# A Nanobody on a Helix-Turn-Helix Domain, Change by Change

The target is a helix-turn-helix domain-containing protein from Bacilli, a member of a fold family best known for binding DNA. The sequence used here may be only one domain of it.

Target sequence: MNILSEEFQQQLVDSVADQVSKTFSVMSDKAKKRYLRYSKEAPSYCCVSQGTFNTWVVEYQIPVSIIGGVKIVDTNDLDQFISKHKI

The binder is a nanobody, a single antibody domain that reaches its target mainly through three loops, CDR1, CDR2 and CDR3. Residues in both chains are numbered sequentially, not by an antibody scheme.

Starting binder sequence: DVQLVESGGGLVQPGGSLRLSCAYSGSIDNPDFVDWYRQAPGKERELVAGIGRGDAGEADSTNYADSVKGRFTISRDSAKNTVYLQMNSLKPEDTAVYYCNALKLIRGYLKAYWGQGTQVTVSS

This is the structural model for those sequences.
């Protein structure tokens, strides 16, 4: 008959709680943003270089908003663009 | 009515250097991006380097093709309305026509403007 100590059981619970907390923190950091900076963020969202992203924006007329000198792209527009190019 | 003028191309030996210039004017004042492309005979046009104007209060950003990283440097002189491509350690495979491409955001859409190109030839 194997008997686990109360201290070992508590250490296991604490370890599991710590792992769950770290997992939630990682998942929270990866929460989808609705609006992205045109530079770096939007190309990264689409998994392409800045140069490739610029080509897409020009060729497919992806809308870009400018607010106070900041360029913003709506991820809904990016998702629609990608969806239209499924094979 | 010329809006983009490339210059600085020519013939150079392997290991040499050239500096390309892209002067922009007219309706493409203060472009959002200026990119250098190149096209060798029988090959597709490829992006070489790009410089993007930072959002308000932010520095410009640069990007390079893997094939030129560490050898080429793109820079902007806004006072002269000119973007430079400094090309060092040139190789025969860098031989191509180099094109300047200016991108300007107009009414929510990015519009592209192209120069006529400048020939770069690297041969011994």
């Amino acid at each position: 008959m194997n008997i686990l100590s109360e201290e070992f059981q508590q250490q296991l619970v604490d370890s599991v709680a710590d792992q769950v907390s770290k997992t939630f923190s990682v998942m929270s950091d990866k929460a989808k943003k609705r609006y992205l900076r045109y530079s770096k963020e939007a190309p990264s969202y689409c998994c392409v270089s800045q140069g490739t992203f610029n080509t897409w924006v020009v060729e497919y007329q992806i809308p870009v908003s400018i607010i106070g000198g900041v360029k913003i792209v709506d991820t809904n527009d990016l998702d629609q663009f990608i969806s239209k190019h499924k094979i | 009515d010329v809006q983009l003028v490339e210059s600085g191309g020519g013939l150079v030996q392997p290991g040499g250097s050239l500096r390309l210039s892209c002067a922009y004017s007219g309706s493409i004042d203060n472009p959002d991006f200026v990119d250098w492309y190149r096209q060798a005979p029988g090959k597709e046009r490829e992006l070489v380097a790009g410089i993007g104007r930072g959002d308000a209060g932010e520095a410009d950003s640069t990007n390079y093709a893997d094939s030129v990283k560490g050898r080429f440097t793109i820079s902007r002189d806004s006072a002269k309305n000119t973007v430079y491509l400094q090309m060092n350690s040139l190789k025969p495979e860098d031989t191509a026509v180099y094109y300047c491409n200016a991108l300007k955001l107009i009414r929510g859409y990015l519009k592209a403007y192209w120069g006529q190109g400048t020939q770069v030839t690297v041969s011994s």

In the starting model, the nanobody covers a mixed patch of the target. Q50, N54, V57 and V58 lie on helices. R37, I66, V70 and K71 lie on strands, and Y38, Q61, I62, P63, V64 and G69 on loops. The patch is therefore part greasy and part positively charged. The binder's CDR2 meets the charged part through D55 and E58, CDR1 places F33 against Y38, Q50 and N54, and CDR3 lays L103, L105, Y109 and L110 along the greasy part.

All structures and binding effects described here are computed predictions, not laboratory measurements.

Each step changes the reference, meaning the best design so far. A change is carried forward only if its design becomes the new reference.

## 1. Y109→F

Bearing the Y109→F change, the binder is predicted to bind the target with about the same strength. The reference stays as it is.

Binder residue 109 is in CDR3, where the tyrosine lies against the target's Q61, I62 and P63. Phenylalanine keeps the aromatic ring, loses only the hydroxyl, and touches the same three residues. The likely reading is that the ring does the work here and the hydroxyl adds little.

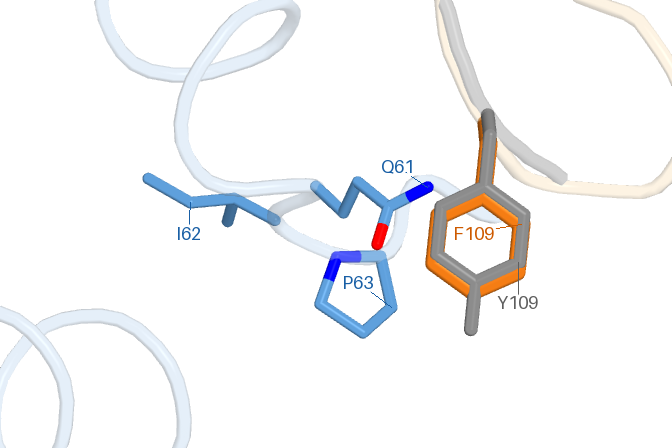
Close-up of Y109→F, with the old side chain in gray, the new one in orange, and target residues Q61, I62 and P63 in blue. These views use one predicted model apiece and draw its polar contacts as dashes; the description keeps to bonds found in a majority of the models.

## 2. D32→M

Predicted change in binding for D32→M: an increase. This design becomes the new reference.

Binder residue 32 is in CDR1. The aspartate makes only slight contact with the target's K71, despite their opposite charges. Methionine, longer and greasier, rests against both Y38 and K71. The gain plausibly comes from this added nonpolar contact, which outweighs a charge that was doing little. In the new model, the binder's R53 also sits close to K71, and both are positively charged.

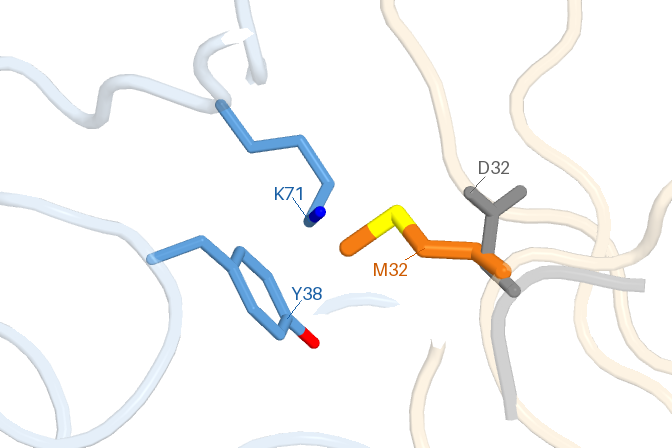
Close-up of D32→M beside target residues Y38 and K71.

## 3. R53→G + K111→F

Put simply, R53→G + K111→F is predicted to make this binder stick to the target more tightly. Both changes are carried forward.

Residue 53 is in CDR2. The arginine's backbone hydrogen-bonds to K71 while its side chain brings a like charge near that lysine. Glycine removes the charge, and its backbone now bonds to S39 instead. The neighboring G54 picks up a backbone hydrogen bond to K71, and E58 adds a salt bridge with K40. Residue 111, in CDR3, has no steady target contact before or after. Relief of the repulsion at K71 is a reasonable inference, but the two changes came together and their shares cannot be separated.

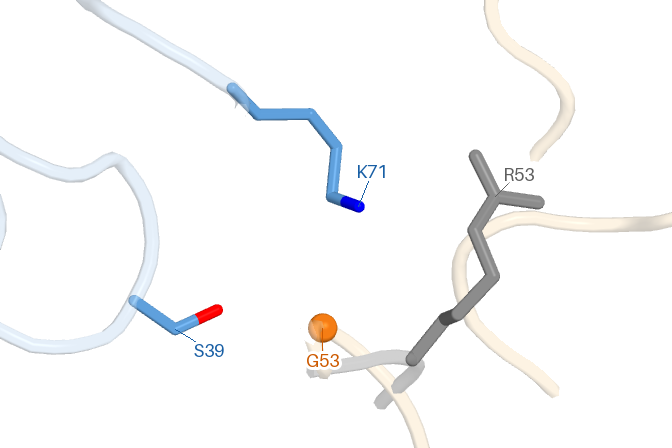
Close-up of R53→G, with the old binder laid onto the new pose, beside target residues S39 and K71.

## 4. L105→S

Once L105→S is introduced, the interaction between this binder and the target is predicted to weaken greatly. The reference stays.

L105, in CDR3, nestles against the target's V64 and I66. Serine is small and polar, and keeps only a faint contact with I66. L110 gains a contact with Y38, but the salt bridge between E58 and K40 disappears. The probable cause is the loss of greasy contact at a greasy spot.

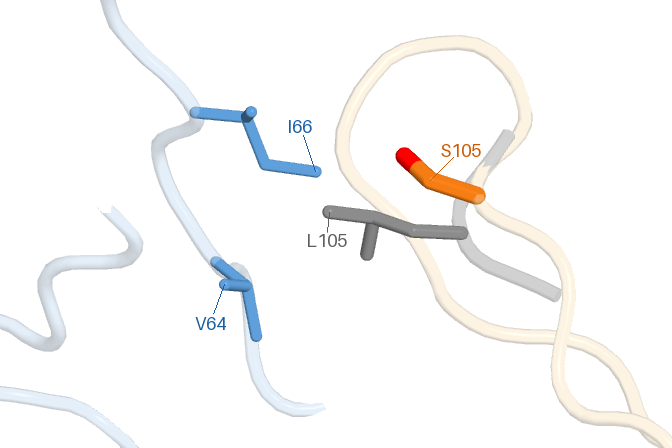
Close-up of L105→S beside target residues V64 and I66.

## 5. F33→L + Y109→L

Bearing the F33→L + Y109→L changes, the binder is predicted to bind the target much less strongly. The reference stays.

In the reference, F33 in CDR1 sits against Y38, Q50 and N54, while Y109 in CDR3 covers Q61, I62 and P63. Both changes swap an aromatic ring for a smaller, still greasy side chain. The variant cannot be placed on the target with confidence, so its new contacts cannot be read. Losing aromatic surface may matter, but this pair does not show at which position.

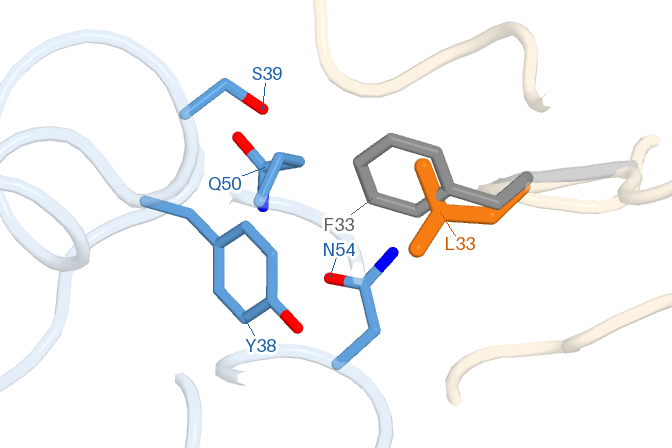
Close-up of F33→L, with the variant laid onto the earlier design's pose, beside target residues Y38, S39, Q50 and N54.

## 6. D55→E + Y109→N

Predicted change in binding for D55→E + Y109→N: a large decrease. The reference stays.

D55, in CDR2, is a busy residue: it forms salt bridges with R37 and K71, touches V70, and hydrogen-bonds to the backbone of K71. Glutamate keeps the charge but is longer. At 109, asparagine replaces an aromatic ring with a small polar group. Again the model gives no reliable placement, so the damage cannot be assigned to either change.

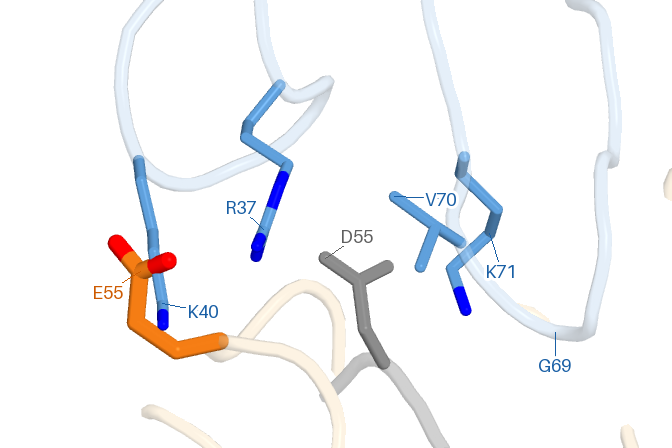
Close-up of D55→E, with the variant laid onto the earlier design's pose, beside target residues R37, K40, G69, V70 and K71.

## 7. G53→V + D55→E

Put simply, G53→V + D55→E is predicted to make this binder stick to the target far less tightly. The reference stays.

Here the contacts can be read. E55 keeps its salt bridge with R37 and its hydrogen bond to the backbone of K71, but its salt bridge with K71 is gone, leaving only side-chain packing there and against V70. V53 loses the backbone hydrogen bond to S39. The whole pose shifts, and with it go G54's bond to K71 and A56's backbone pairing and contact with G69. The longer acid may fit this spot poorly, though V53 could equally be responsible.

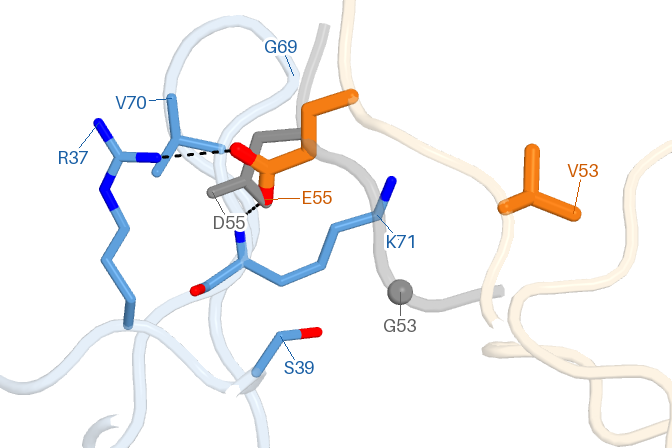
Close-up of G53→V and D55→E beside target residues R37, S39, G69, V70 and K71.

## 8. L105→Y + L110→I

Once L105→Y + L110→I is introduced, the interaction between this binder and the target is predicted to weaken greatly. The reference stays.

Both residues are in CDR3. L105 touches V64 and I66, but the bulkier tyrosine keeps only I66. L110 touches V57 and V58, whereas isoleucine meets V57 and V64 and gains a backbone hydrogen bond to Q61. L103 now reaches V58, and E58 loses its salt bridge with K40. Tyrosine's bulk may suit the V64 and I66 spot badly, but the pair leaves that unproven.

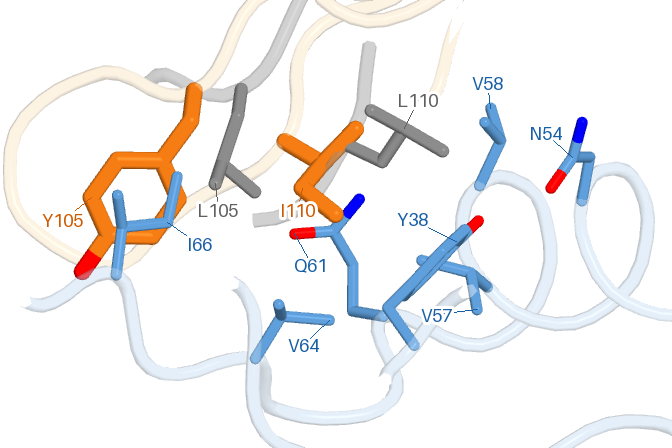
Close-up of L105→Y and L110→I beside target residues Y38, N54, V57, V58, Q61, V64 and I66.

## 9. Y109→F

Bearing the Y109→F change, now in the current reference, the binder is predicted to bind with about unchanged strength. The reference stays.

The phenylalanine in CDR3 still covers Q61 and P63, though its contact with I62 drops out, and L105 gains one with K71. As in step 1, the ring appears to be enough without the hydroxyl.

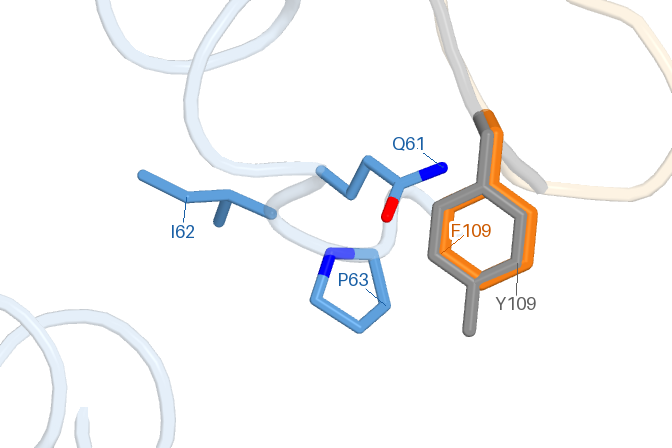
Close-up of Y109→F in the later reference, beside target residues Q61, I62 and P63.

## 10. M32→D + F111→K

Predicted change in binding for M32→D + F111→K: a large decrease. The reference stays.

Both positions return to their starting residues. In CDR1, M32 lies against Y38 and K71, while aspartate loses Y38 and keeps only a slight touch on K71. Residue 111 in CDR3 has no steady target contact either way. E58 also loses its salt bridge with K40. The result agrees with step 2, where methionine alone helped, but the contacts do not reveal what K111 contributes.

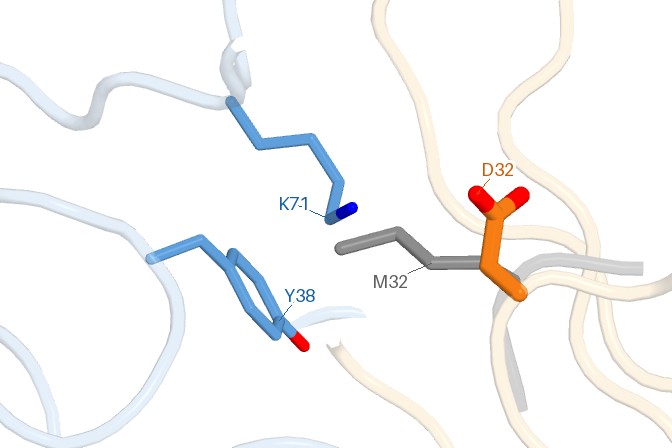
Close-up of M32→D beside target residues Y38 and K71.

## 11. D35→E + G53→Q

Put simply, D35→E + G53→Q is predicted to make this binder stick to the target more tightly. Both changes are carried forward.

D35, in CDR1, only grazes the target's N54. The longer glutamate forms a hydrogen bond with it. In CDR2, the backbone hydrogen bond of residue 53 moves from S39 to K71, and glutamine brings no charge near that lysine. The framework residue N63 also comes to rest against Q50. The extra reach of E35 is a plausible source of the gain, but the two changes are not separated.

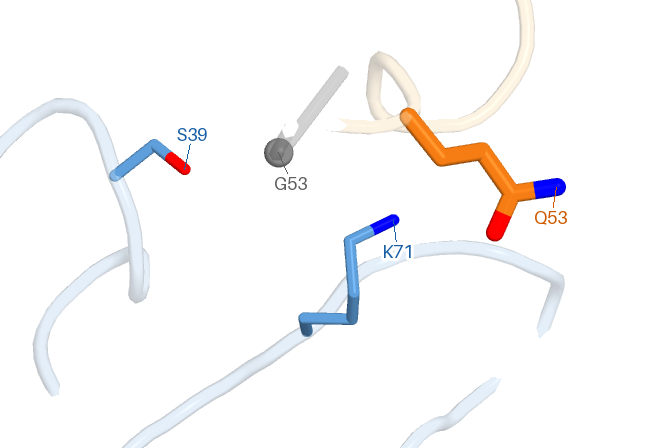
Close-up of G53→Q beside target residues S39 and K71.

## 12. F33→L + E58→S

Once F33→L + E58→S is introduced, the interaction between this binder and the target is predicted to weaken greatly. The reference stays.

F33 contacts Y38, Q50 and N54 from CDR1, and E58 in CDR2 forms salt bridges with R37 and K40. Leucine gives up the ring, and serine gives up the negative charge. The variant has no dependable placement, so either loss, or both, could be to blame.

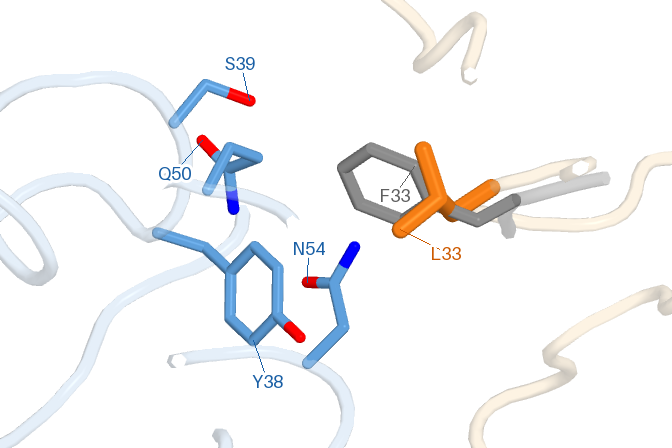
Close-up of F33→L from the paired change with E58→S, beside target residues Y38, S39, Q50 and N54.

## 13. F33→L

Bearing the F33→L change alone, the binder is predicted to bind the target much less strongly. The reference stays.

This isolates the CDR1 position. Without the phenylalanine against Y38, Q50 and N54, the model again finds no trustworthy pose. Leucine is greasy too, so the ring itself, or its size, seems to matter. This change alone could account for the losses in steps 5 and 12, which leaves Y109→L and E58→S unjudged.

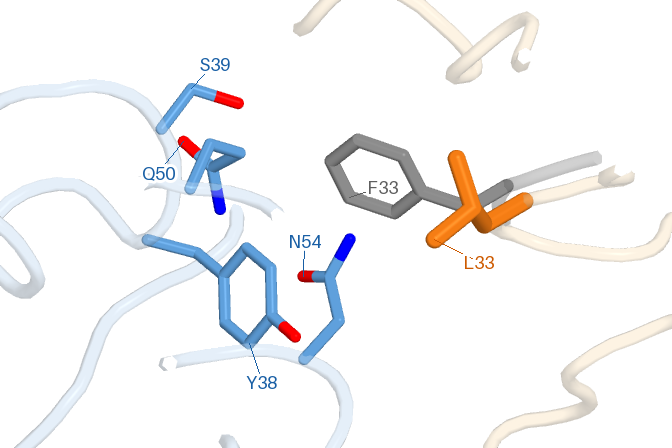
Close-up of F33→L as a single change, beside target residues Y38, S39, Q50 and N54.

## 14. L105→I

Predicted change in binding for L105→I: a decrease, plain but not drastic. The reference stays.

Isoleucine is as greasy as leucine and equal in size, differing only in shape. In CDR3 it still touches V64 and I66, and A112 even gains a contact with V58. The listed contacts therefore do not explain the loss.

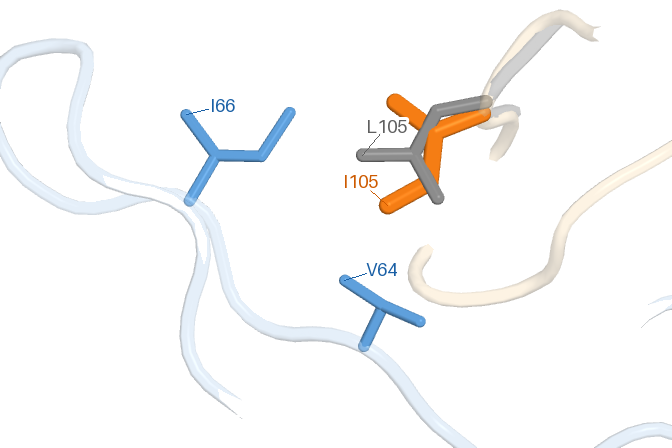
Close-up of L105→I beside target residues V64 and I66.

## 15. D55→I + L105→V

Put simply, D55→I + L105→V is predicted to make this binder stick to the target far less tightly. The reference stays.

Isoleucine in CDR2 cannot form D55's salt bridges with R37 and K71. Valine in CDR3 is a smaller greasy stand-in for L105 against V64 and I66. No pose is modelled with confidence. Losing the negative charge is a likely contributor, but the pair does not isolate it.

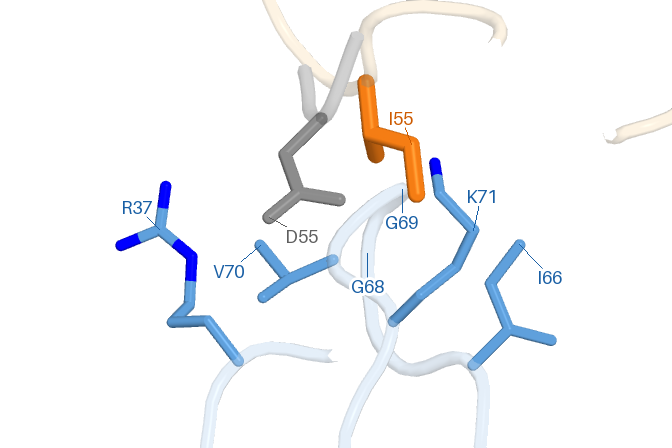
Close-up of D55→I, with the variant laid onto the earlier design's pose, beside target residues R37, I66, G68, G69, V70 and K71.

## 16. E35→Y + D55→P

Once E35→Y + D55→P is introduced, the interaction between this binder and the target is predicted to weaken greatly. The reference stays.

E35 in CDR1 hydrogen-bonds to N54, and D55 in CDR2 holds R37 and K71. Tyrosine and proline both remove a negative charge, and proline cannot form a salt bridge. The pose is once more unreliable, and the two effects remain tangled.

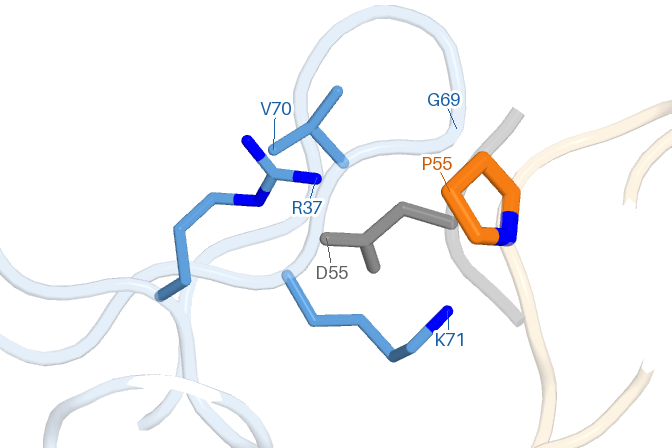
Close-up of D55→P, with the variant laid onto the earlier design's pose, beside target residues R37, G69, V70 and K71.

## The final design

The best design overall is the one from step 11. It differs from the start by D32→M, D35→E, R53→Q and K111→F, and is predicted to bind much more strongly, with a confidently modelled interface.

Final binder sequence: DVQLVESGGGLVQPGGSLRLSCAYSGSIDNPMFVEWYRQAPGKERELVAGIGQGDAGEADSTNYADSVKGRFTISRDSAKNTVYLQMNSLKPEDTAVYYCNALKLIRGYLFAYWGQGTQVTVSS

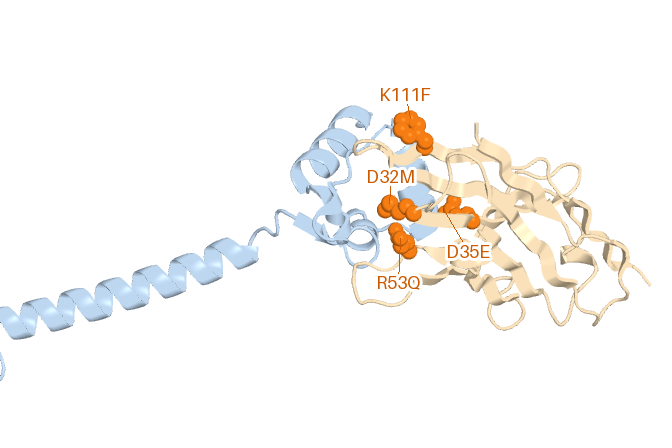
The whole final complex, with the target in pale blue, the binder in pale orange, and the side chains that differ from the start as orange spheres.

## What this target wants from a binder

The predictions favor an aromatic ring at 33, against Y38, Q50 and N54; leucine alone there costs a great deal. They also favor a ring at 109, over Q61, I62 and P63, where tyrosine and phenylalanine perform alike. Leucine and asparagine at 109 were tried only alongside other changes.

At 105, facing V64 and I66, leucine is the best residue tried. Serine is much worse and isoleucine worse, while tyrosine and valine failed only in pairs. L110, beside V57 and V58, is best left alone for now, as its one replacement was also paired.

The target's R37, K40 and K71 call for negative charge from CDR2. Keep D55: every replacement, even glutamate, came with a large predicted loss, though always with a partner change. E58 is worth keeping for its salt bridges, but its own importance is untested.

Near K71, position 53 seems better without a positive charge, and glutamine is the current choice. Position 32 favors a long, greasy methionine over aspartate. Glutamate at 35 can reach N54, though its benefit was never isolated. Phenylalanine at 111 has no visible contact to justify it, so it is the least understood part of the design.